# A minibinder on the strand edges of a Streptomyces calcium-binding protein

The surface this binder covers is made of short strands and the loops beside them, where exposed backbone lies among hydrophobic side chains and a scattering of acidic ones. It belongs to a calcium-binding protein from Streptomyces, shown here as what may be a single domain.

Target: MDVAAYGKDYDFYGDDAYSVVKIQRAARLTVKASPNPVKKGKALTVTGGLTRADWNTQKYAGYSGQSVKLQFRKIGTSTYTTVKTVKSASAGALKAAVTASVDGYWRWSYAGNSTTGTVKTAGTYIDVK

Starting binder, 63 residues: SNFTFTHGGVTFTMRDNVLTTPPVANLRVRRLSRDRLEITYTTRDARGRPVTRTVRIRLRRRQ

The predicted pose of the binder on its target:
């Protein structure tokens, strides 16, 4: 039972009915937040890029039209909360503006879809004055 | 995930029967037995030339 792919999306189902193998493209995310430090109550811009494996070019390519969560955790805590959800734009670009409140970590989190894997960035620290 | 492996400089992840692949070309996955898969894929070498590689993996977890 074979599956062949020539630069296209595909799923694989192998073995008797007890084992299904699905195939996803790996995704990558980046994050940048500025200014740092930022004055409390002032705007903070969080940017990034969502890419995924492109089997035609054999490189990571921008992945547009995808919902990506902007998440935040206060310094000293471990749980992220979702502050905004944005759609990735041309070339996978991500951008959101938020109001600076307290010190903490910002990240992008992408849940994936049937053909593309999940990925999150590390948190990027923002010092609020 | 159930396991991650690297072959030919390419890192694959198997999680709950989902194989996540980095940028490779001509990906082919073939079932060899109840618990064995064969993965064939093409990457580029340092000179940009295509190189086709084959790796065989187990689907079962190790205790």
């Amino acid at each position: 039972m074979d599956v062949a792919a020539y630069g296209k999306d595909y799923d694989f189902y192998g073995d008797d009915a007890y084992s299904v193998v699905k195939i996803q493209r790996a995704a990558r995310l980046t994050v940048k937040a500025s200014p740092n430090p930022v004055k409390k109550g002032k705007a903070l811009t969080v940017t990034g890029g969502l890419t995924r494996a492109d089997w035609n070019t054999q490189k990571y390519a921008g992945y547009s039209g995808q919902s990506v969560k902007l998440q935040f955790r206060k310094i000293g805590t471990s749980t992220y909360t979702t502050v905004k959800t944005v759609k990735s734009a041309s070339a996978g670009a991500l951008k959101a503006a938020v109001t600076a409140s307290v010190d903490g970590y910002w990240r992008w989190s992408y849940a994936g879809n049937s053909t593309t894997g999940t990925v999150k960035t590390a948190g990027t620290y923002i010092d609020v004055k | 995930s159930n396991f991650t492996f690297t072959h030919g400089g390419v890192t694959f992840t198997m999680r709950d029967n989902v194989l996540t692949t980095p940028p490779v070309a001509n990906l082919r996955v073939r079932r060899l037995s109840r618990d064995r898969l064969e993965i064939t894929y093409t990457t580029r070498d340092a000179r940009g030339r295509p190189v086709t590689r084959t790796v065989r993996i187990r689907l079962r977890r190790r205790q």

At the outset, the binder's third strand pairs with the backbone of target K22, Q24 and A26. The binder loop that follows rests against target A53 and Q58 to Y60, while binder arginines form salt bridges with target D2, D15 and D16.

All structures and binding outcomes here are computed, not measured. Each step places mutations in the best binder so far, called the parent.

## Step 1: P23R, V29A and R44N

With P23R, V29A and R44N installed, the binder is predicted to be inferior, and the parent stays. In the parent, P23 nestles against target A53, Q58, K59 and Y60, V29 touches target I23, and R44 grazes target Q58. The variant cannot be placed reliably. Losing the compact proline or shortening the valine could each loosen the fit, but their effects are not separated.

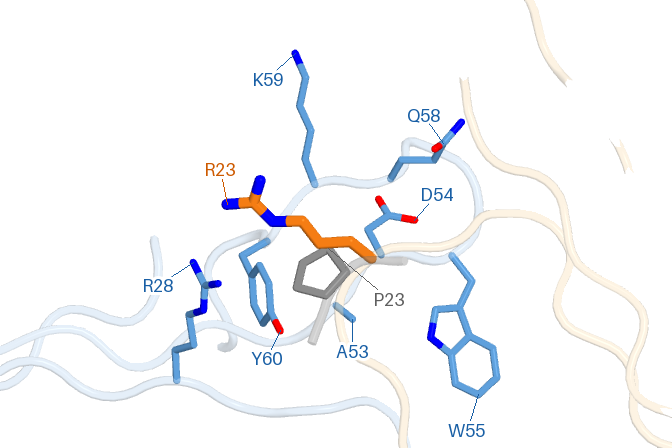
P23R near target A53, Q58, K59 and Y60, with the old side chain gray, the new one orange and target residues blue. Only one of the repeated predictions is pictured each time, with dashes for its possible hydrogen bonds; the text goes by what most predictions agree on, which may be fewer bonds.

## Step 2: T20L

Relative to the parent, T20L strengthens the predicted association and is carried forward. Both threonine and leucine lie against target A26. Elsewhere, binder R15 gains a hydrogen bond to the backbone of target T118, and binder T21 packs against target W55. The benefit may come from these adjustments, since position 20 keeps the same partner.

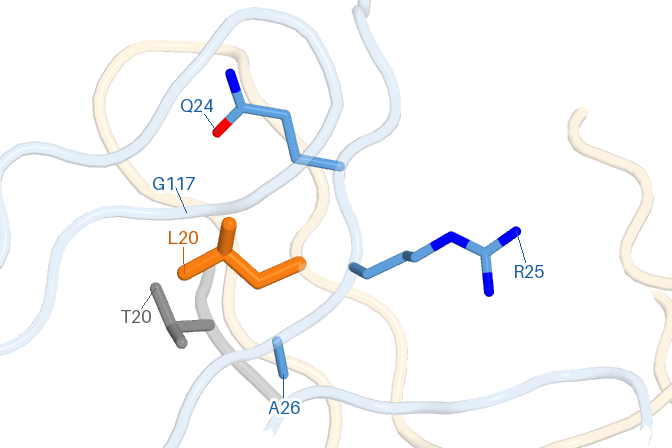
T20L beside target Q24, R25 and A26.

## Step 3: F5L, P23V, V24F and R58N

When F5L, P23V, V24F and R58N are introduced, modelled binding declines sharply, and they are dropped. No dependable pose emerges. In the parent, F5 meets target F12, P23 sits against target A53 and Q58 to Y60, V24 skims target W55 and Q58, and R58 pairs with the backbone of target Y10 and F12. Two separate regions are altered, and either could be responsible.

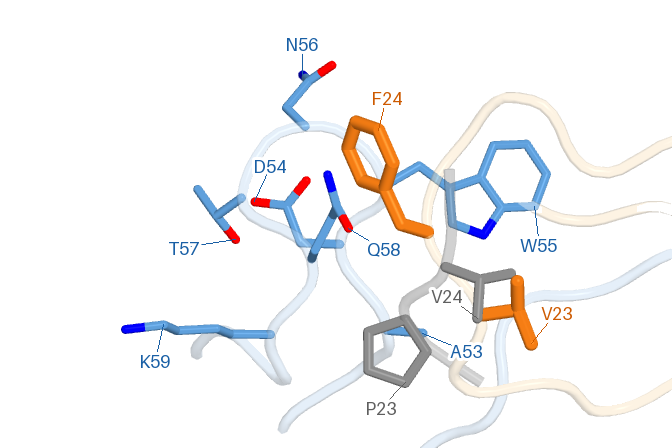
P23V and V24F near target W55 and Q58, with the variant laid onto the earlier design's pose.

## Step 4: T21I

The T21I variant is predicted to be the stronger binder and becomes the parent. Isoleucine gives up threonine's hydrogen bond to target W55 but still packs against it, keeps the backbone pairing with target Q24 and A26, and reaches target I23. Binder L19 now touches that isoleucine too, and the backbone of binder P22 bonds to target W55. A branched, nonpolar side chain suits a strand and probably completes a small hydrophobic cluster here.

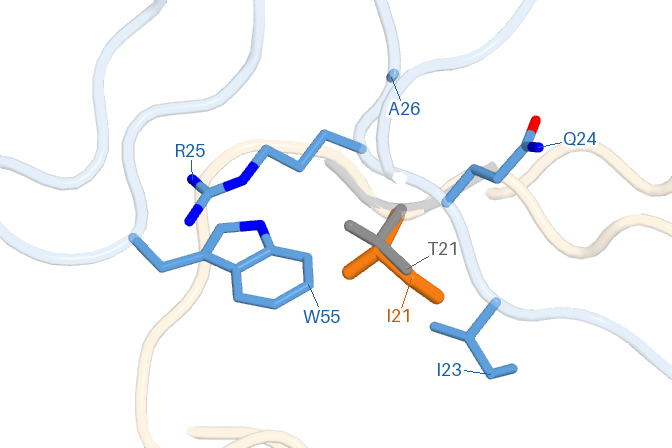
T21I among target I23, Q24, A26 and W55.

## Step 5: M14D

When M14D is applied, contact with the target is expected to weaken, so methionine stays. M14 covers target V21, whereas aspartate finds no lasting partner. The binder shifts, making a few new contacts but losing those of its R31 with target S19 and its R60 with target D11 and F12. A short, charged side chain is probably a poor cover for a nonpolar valine.

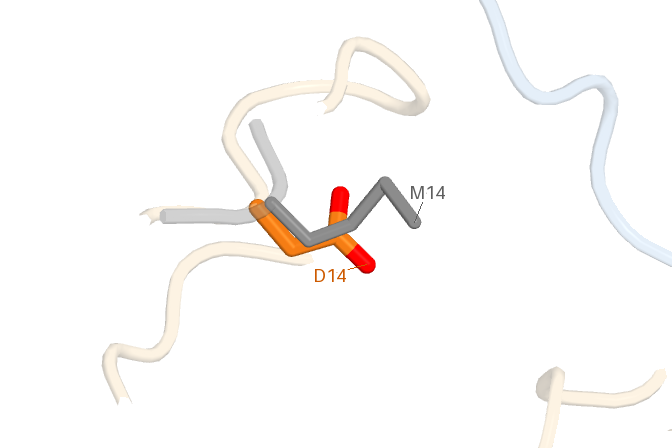
M14D, with the old binder laid onto the new pose and no target residue close enough to draw.

## Step 6: V18L, R56E and R60M

With V18L, R56E and R60M installed, the binder is predicted to be far inferior and is set aside. Leucine retains valine's contacts with target K22 and Q24. Position 56, however, loses its backbone pairing with target Y10. Position 60 loses a salt bridge to target D11, packing against target Y13, and pairing with target F12 and G14, and the pose moves. Removing two positive charges and adding a negative one plausibly disfavors this aspartate-rich strand, though no mutation is tested alone.

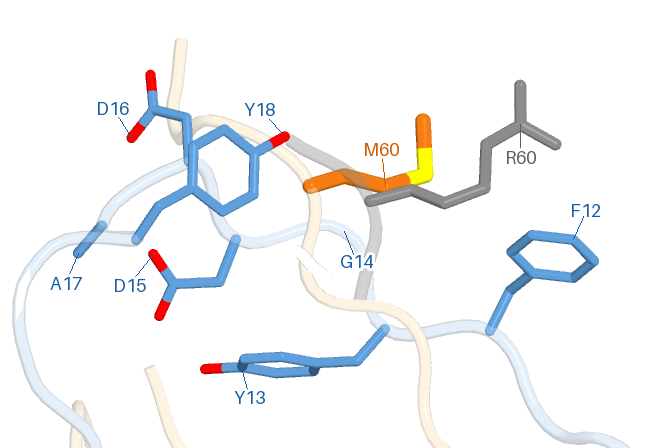
R60M alongside target F12, Y13 and G14.

## Step 7: R61H

Relative to the parent, R61H leaves the predicted association about the same and is not adopted. Arginine only brushes target Y13 and Y18, while histidine settles against the latter. This contact near the binder's end apparently adds little.

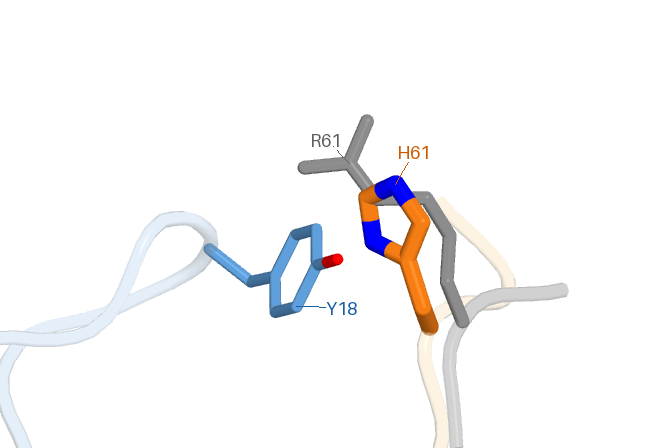
R61H near target Y18, with the old binder laid onto the new pose.

## Step 8: F5G, L19V, L20A and P23Y

When F5G, L19V, L20A and P23Y are introduced, computed binding falls steeply, and the parent stands. Three mutations shrink side chains that touch target F12, I23 and A26, respectively. The fourth puts a large ring where proline fits against target A53 and Q58 to Y60. Lost packing and crowding may both contribute, but the variant's placement is too uncertain to tell.

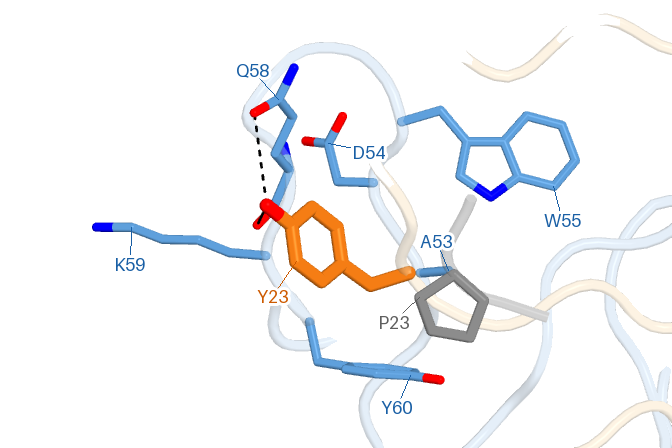
P23Y near target A53, Q58, K59 and Y60.

## Step 9: R34M

The R34M variant is modelled as neither appreciably stronger nor weaker, so arginine remains. Methionine lies against target Y18 as arginine does, and binder R15 picks up packing with target T118. The charge at position 34 seems dispensable in this parent.

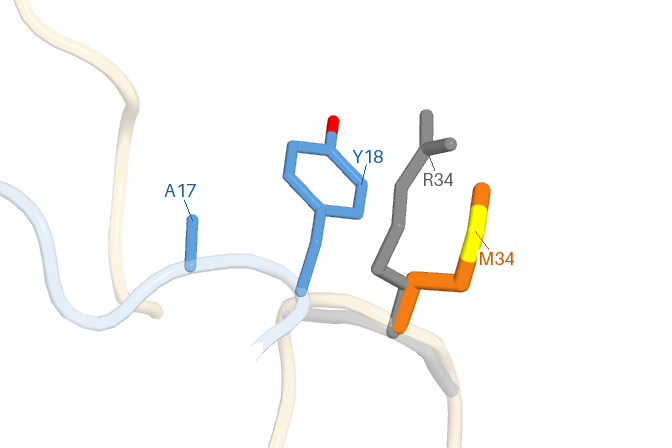
R34M beside target A17 and Y18.

## Step 10: R34K

When R34K is applied, predicted contact with the target persists essentially unchanged, and the parent is retained. Lysine also rests on target Y18. Arginine, methionine and lysine all offer a long, flexible chain, which may be all that this tyrosine needs.

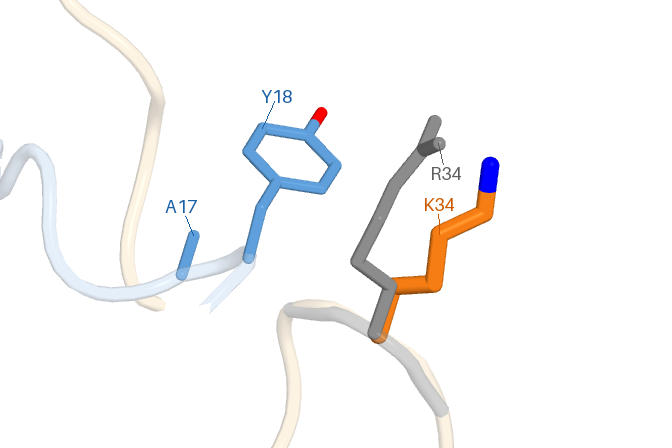
R34K beside target A17 and Y18.

## Step 11: S1G, L19R and R58S

With S1G, L19R and R58S installed, the binder is expected to be much inferior and is discarded. It has no well-defined pose. In the parent, S1 is only lightly engaged, but L19 pairs with target K22 and Q24 and touches target I23, while R58 adds a salt bridge with target D11 to its backbone pairing. Placing charge in the hydrophobic cluster and removing it from the acidic strand could both be costly.

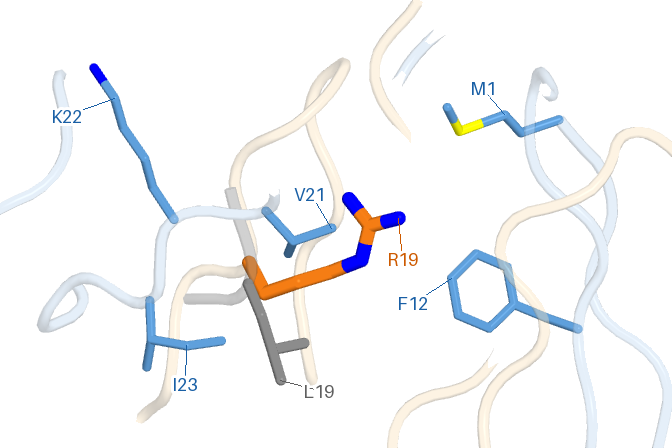
L19R near target F12, V21, K22 and I23.

## Step 12: F3K, L19T, E38N and R44Q

Relative to the parent, the combination of F3K, L19T, E38N and R44Q weakens the predicted association and is not kept. Lysine still touches target F12, and threonine preserves leucine's backbone pairing and its contact with target I23. Position 38 loses a marginal contact with target Y6, and position 44 leaves target Q58. The more polar residues at 3 and 19 may cover their hydrophobic partners less well, although the cause is not isolated.

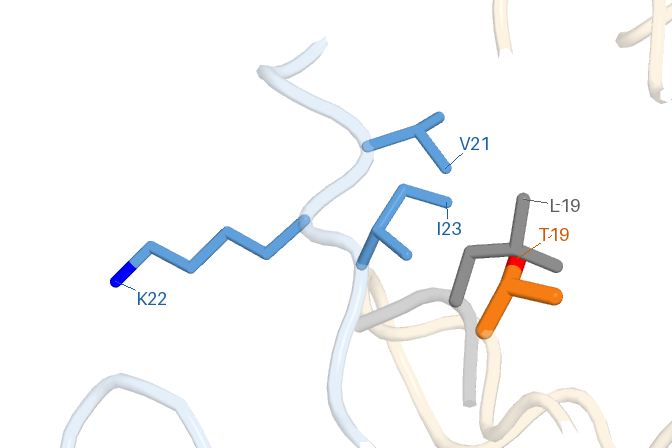
L19T beside target V21, K22 and I23.

## Step 13: V24F

When V24F is introduced alone, modelled binding declines, and valine is retained. Like valine, phenylalanine only skims target W55 and Q58, so its bulk buys nothing. Binder L19 loses its packing with target I23, as does binder R60 with target D11, suggesting that the ring disturbs the wider fit.

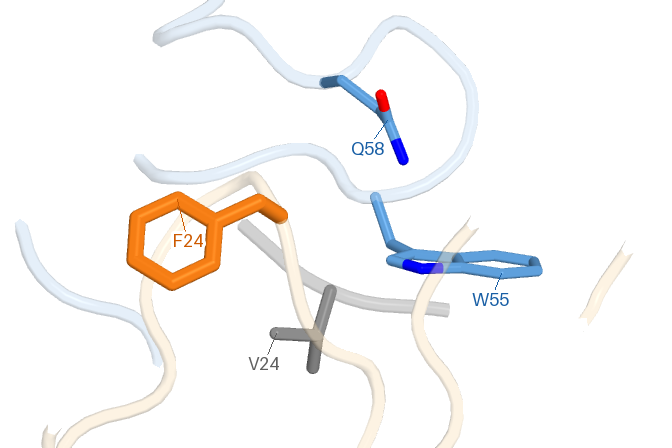
V24F near target W55 and Q58.

## Step 14: V18P

The V18P variant is predicted to be by far the weaker binder and is dropped. Valine packs against target K22 and Q24, between binder N17 and L19, both of which bond to the target's backbone. Proline lacks an amide hydrogen and restricts the chain's geometry. It probably distorts this strand edge, which would explain why no convincing pose is found.

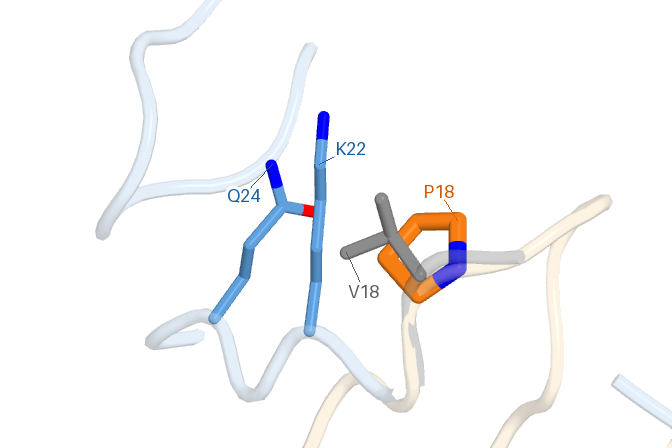
V18P beside target K22 and Q24.

## Step 15: F3L, F5L, T6V and L19R

When F3L, F5L, T6V and L19R are applied, contact with the target is expected to weaken greatly, and the parent stays. The binder's position becomes uncertain. Both phenylalanines that meet target F12 are replaced, along with a threonine that grazes target Y10. As in step 11, arginine displaces the leucine beside target I23. That recurrence casts suspicion on L19R without establishing it as the cause.

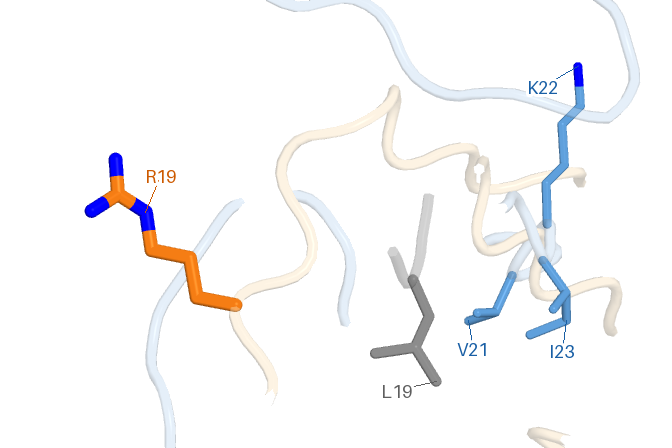
L19R near target V21, K22 and I23, with the variant laid onto the earlier design's pose.

## Step 16: L20T, R28S and V29I

With L20T, R28S and V29I installed, the binder is predicted to be superior and becomes the parent. Positions 20 and 29 keep their partners, target A26 and I23, and position 28 has no lasting contact before or after. Binder V24 now packs against target W55 and pairs with the backbone of target Q58, and the backbone of binder I21 bonds to target W55. Binder R15 releases target T118.

The loop appears better seated, though the contacts do not reveal which mutation is responsible. Undoing step 2 within an improved design shows that leucine at 20 is not essential.

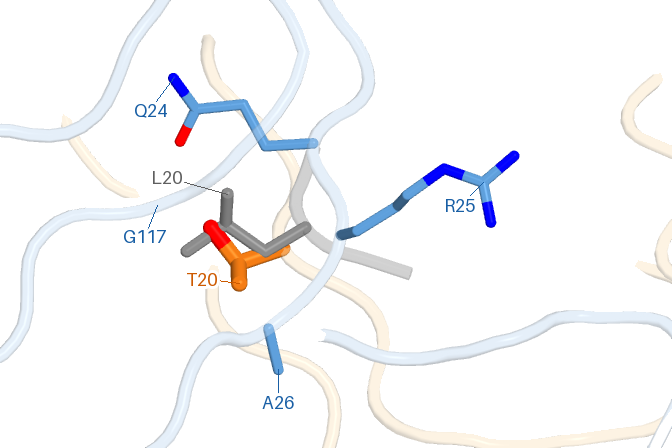
L20T beside target Q24, R25 and A26.

## Step 17: P22D, N26G, I29V and R36T

Relative to the parent, the set P22D, N26G, I29V and R36T strengthens the predicted association and is carried forward. Aspartate keeps proline's backbone bond to target W55 and adds a hydrogen bond to target Y60. Glycine preserves the backbone pairing with target W55, valine still touches target I23, and threonine gives up arginine's salt bridge to target D9.

Binder V24 also gains backbone bonds to target D54 and N56, and binder H7 bonds to target Y10. Closer hydrogen bonding around the loop may outweigh the lost salt bridge, but the credit belongs to the set.

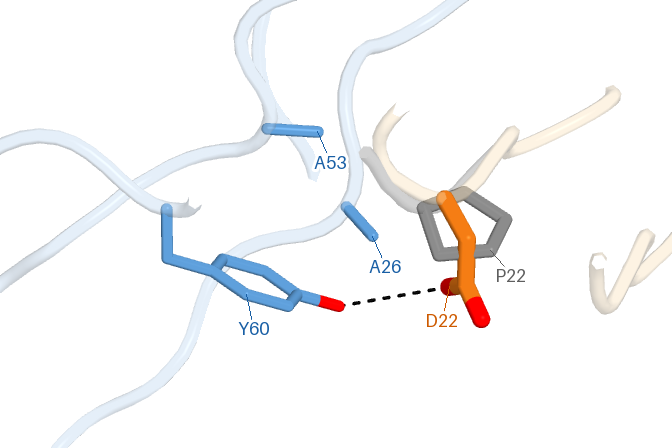
P22D near target A26, A53 and Y60.

## The resulting design and what the target favors

The design from step 17 is the best overall, with a confidently modelled interface and far better predicted binding than the start. It retains T21I, P22D, N26G, R28S and R36T.

Final binder: SNFTFTHGGVTFTMRDNVLTIDPVAGLSVRRLSRDTLEITYTTRDARGRPVTRTVRIRLRRRQ

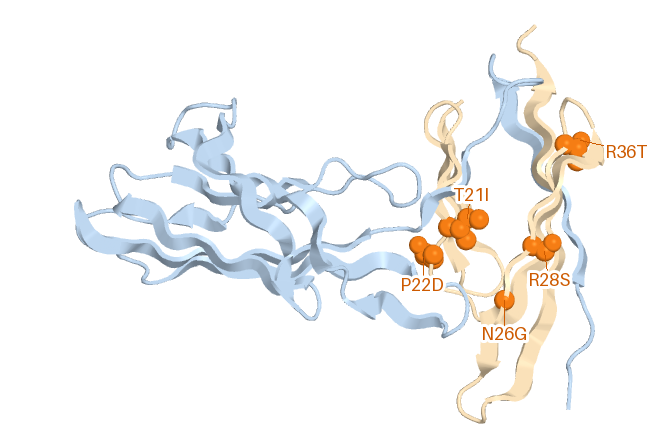
The final complex, with the target pale blue, the binder pale orange and side chains that differ from the start as orange spheres.

The predictions favor a binder that pairs with two target strands. Binder residues 17 to 21 follow target K22 to A26, with nonpolar side chains preferred at 14, 19 and 21 to cover target V21, I23 and W55. Single mutations support methionine at 14 and isoleucine at 21. Binder residues 54 to 60 follow target K8 to G14, where arginines at 58 and 60 complement target D9 and D11. Phenylalanines at binder positions 3 and 5 cover target F12. These arginines and phenylalanines, like L19, are supported only by combined mutations.

Around target W55, the favored binder loop is compact and rich in backbone hydrogen bonds, with proline at 23, valine at 24 and, less certainly, aspartate at 22 and glycine at 26. Binder positions 20, 29, 34 and 61 allow some variation. The predictions argue most directly against aspartate at 14, proline at 18 and a bulky ring at 24, and they counsel caution about adding charge at 19 or stripping arginines from the strand that faces the target's aspartates.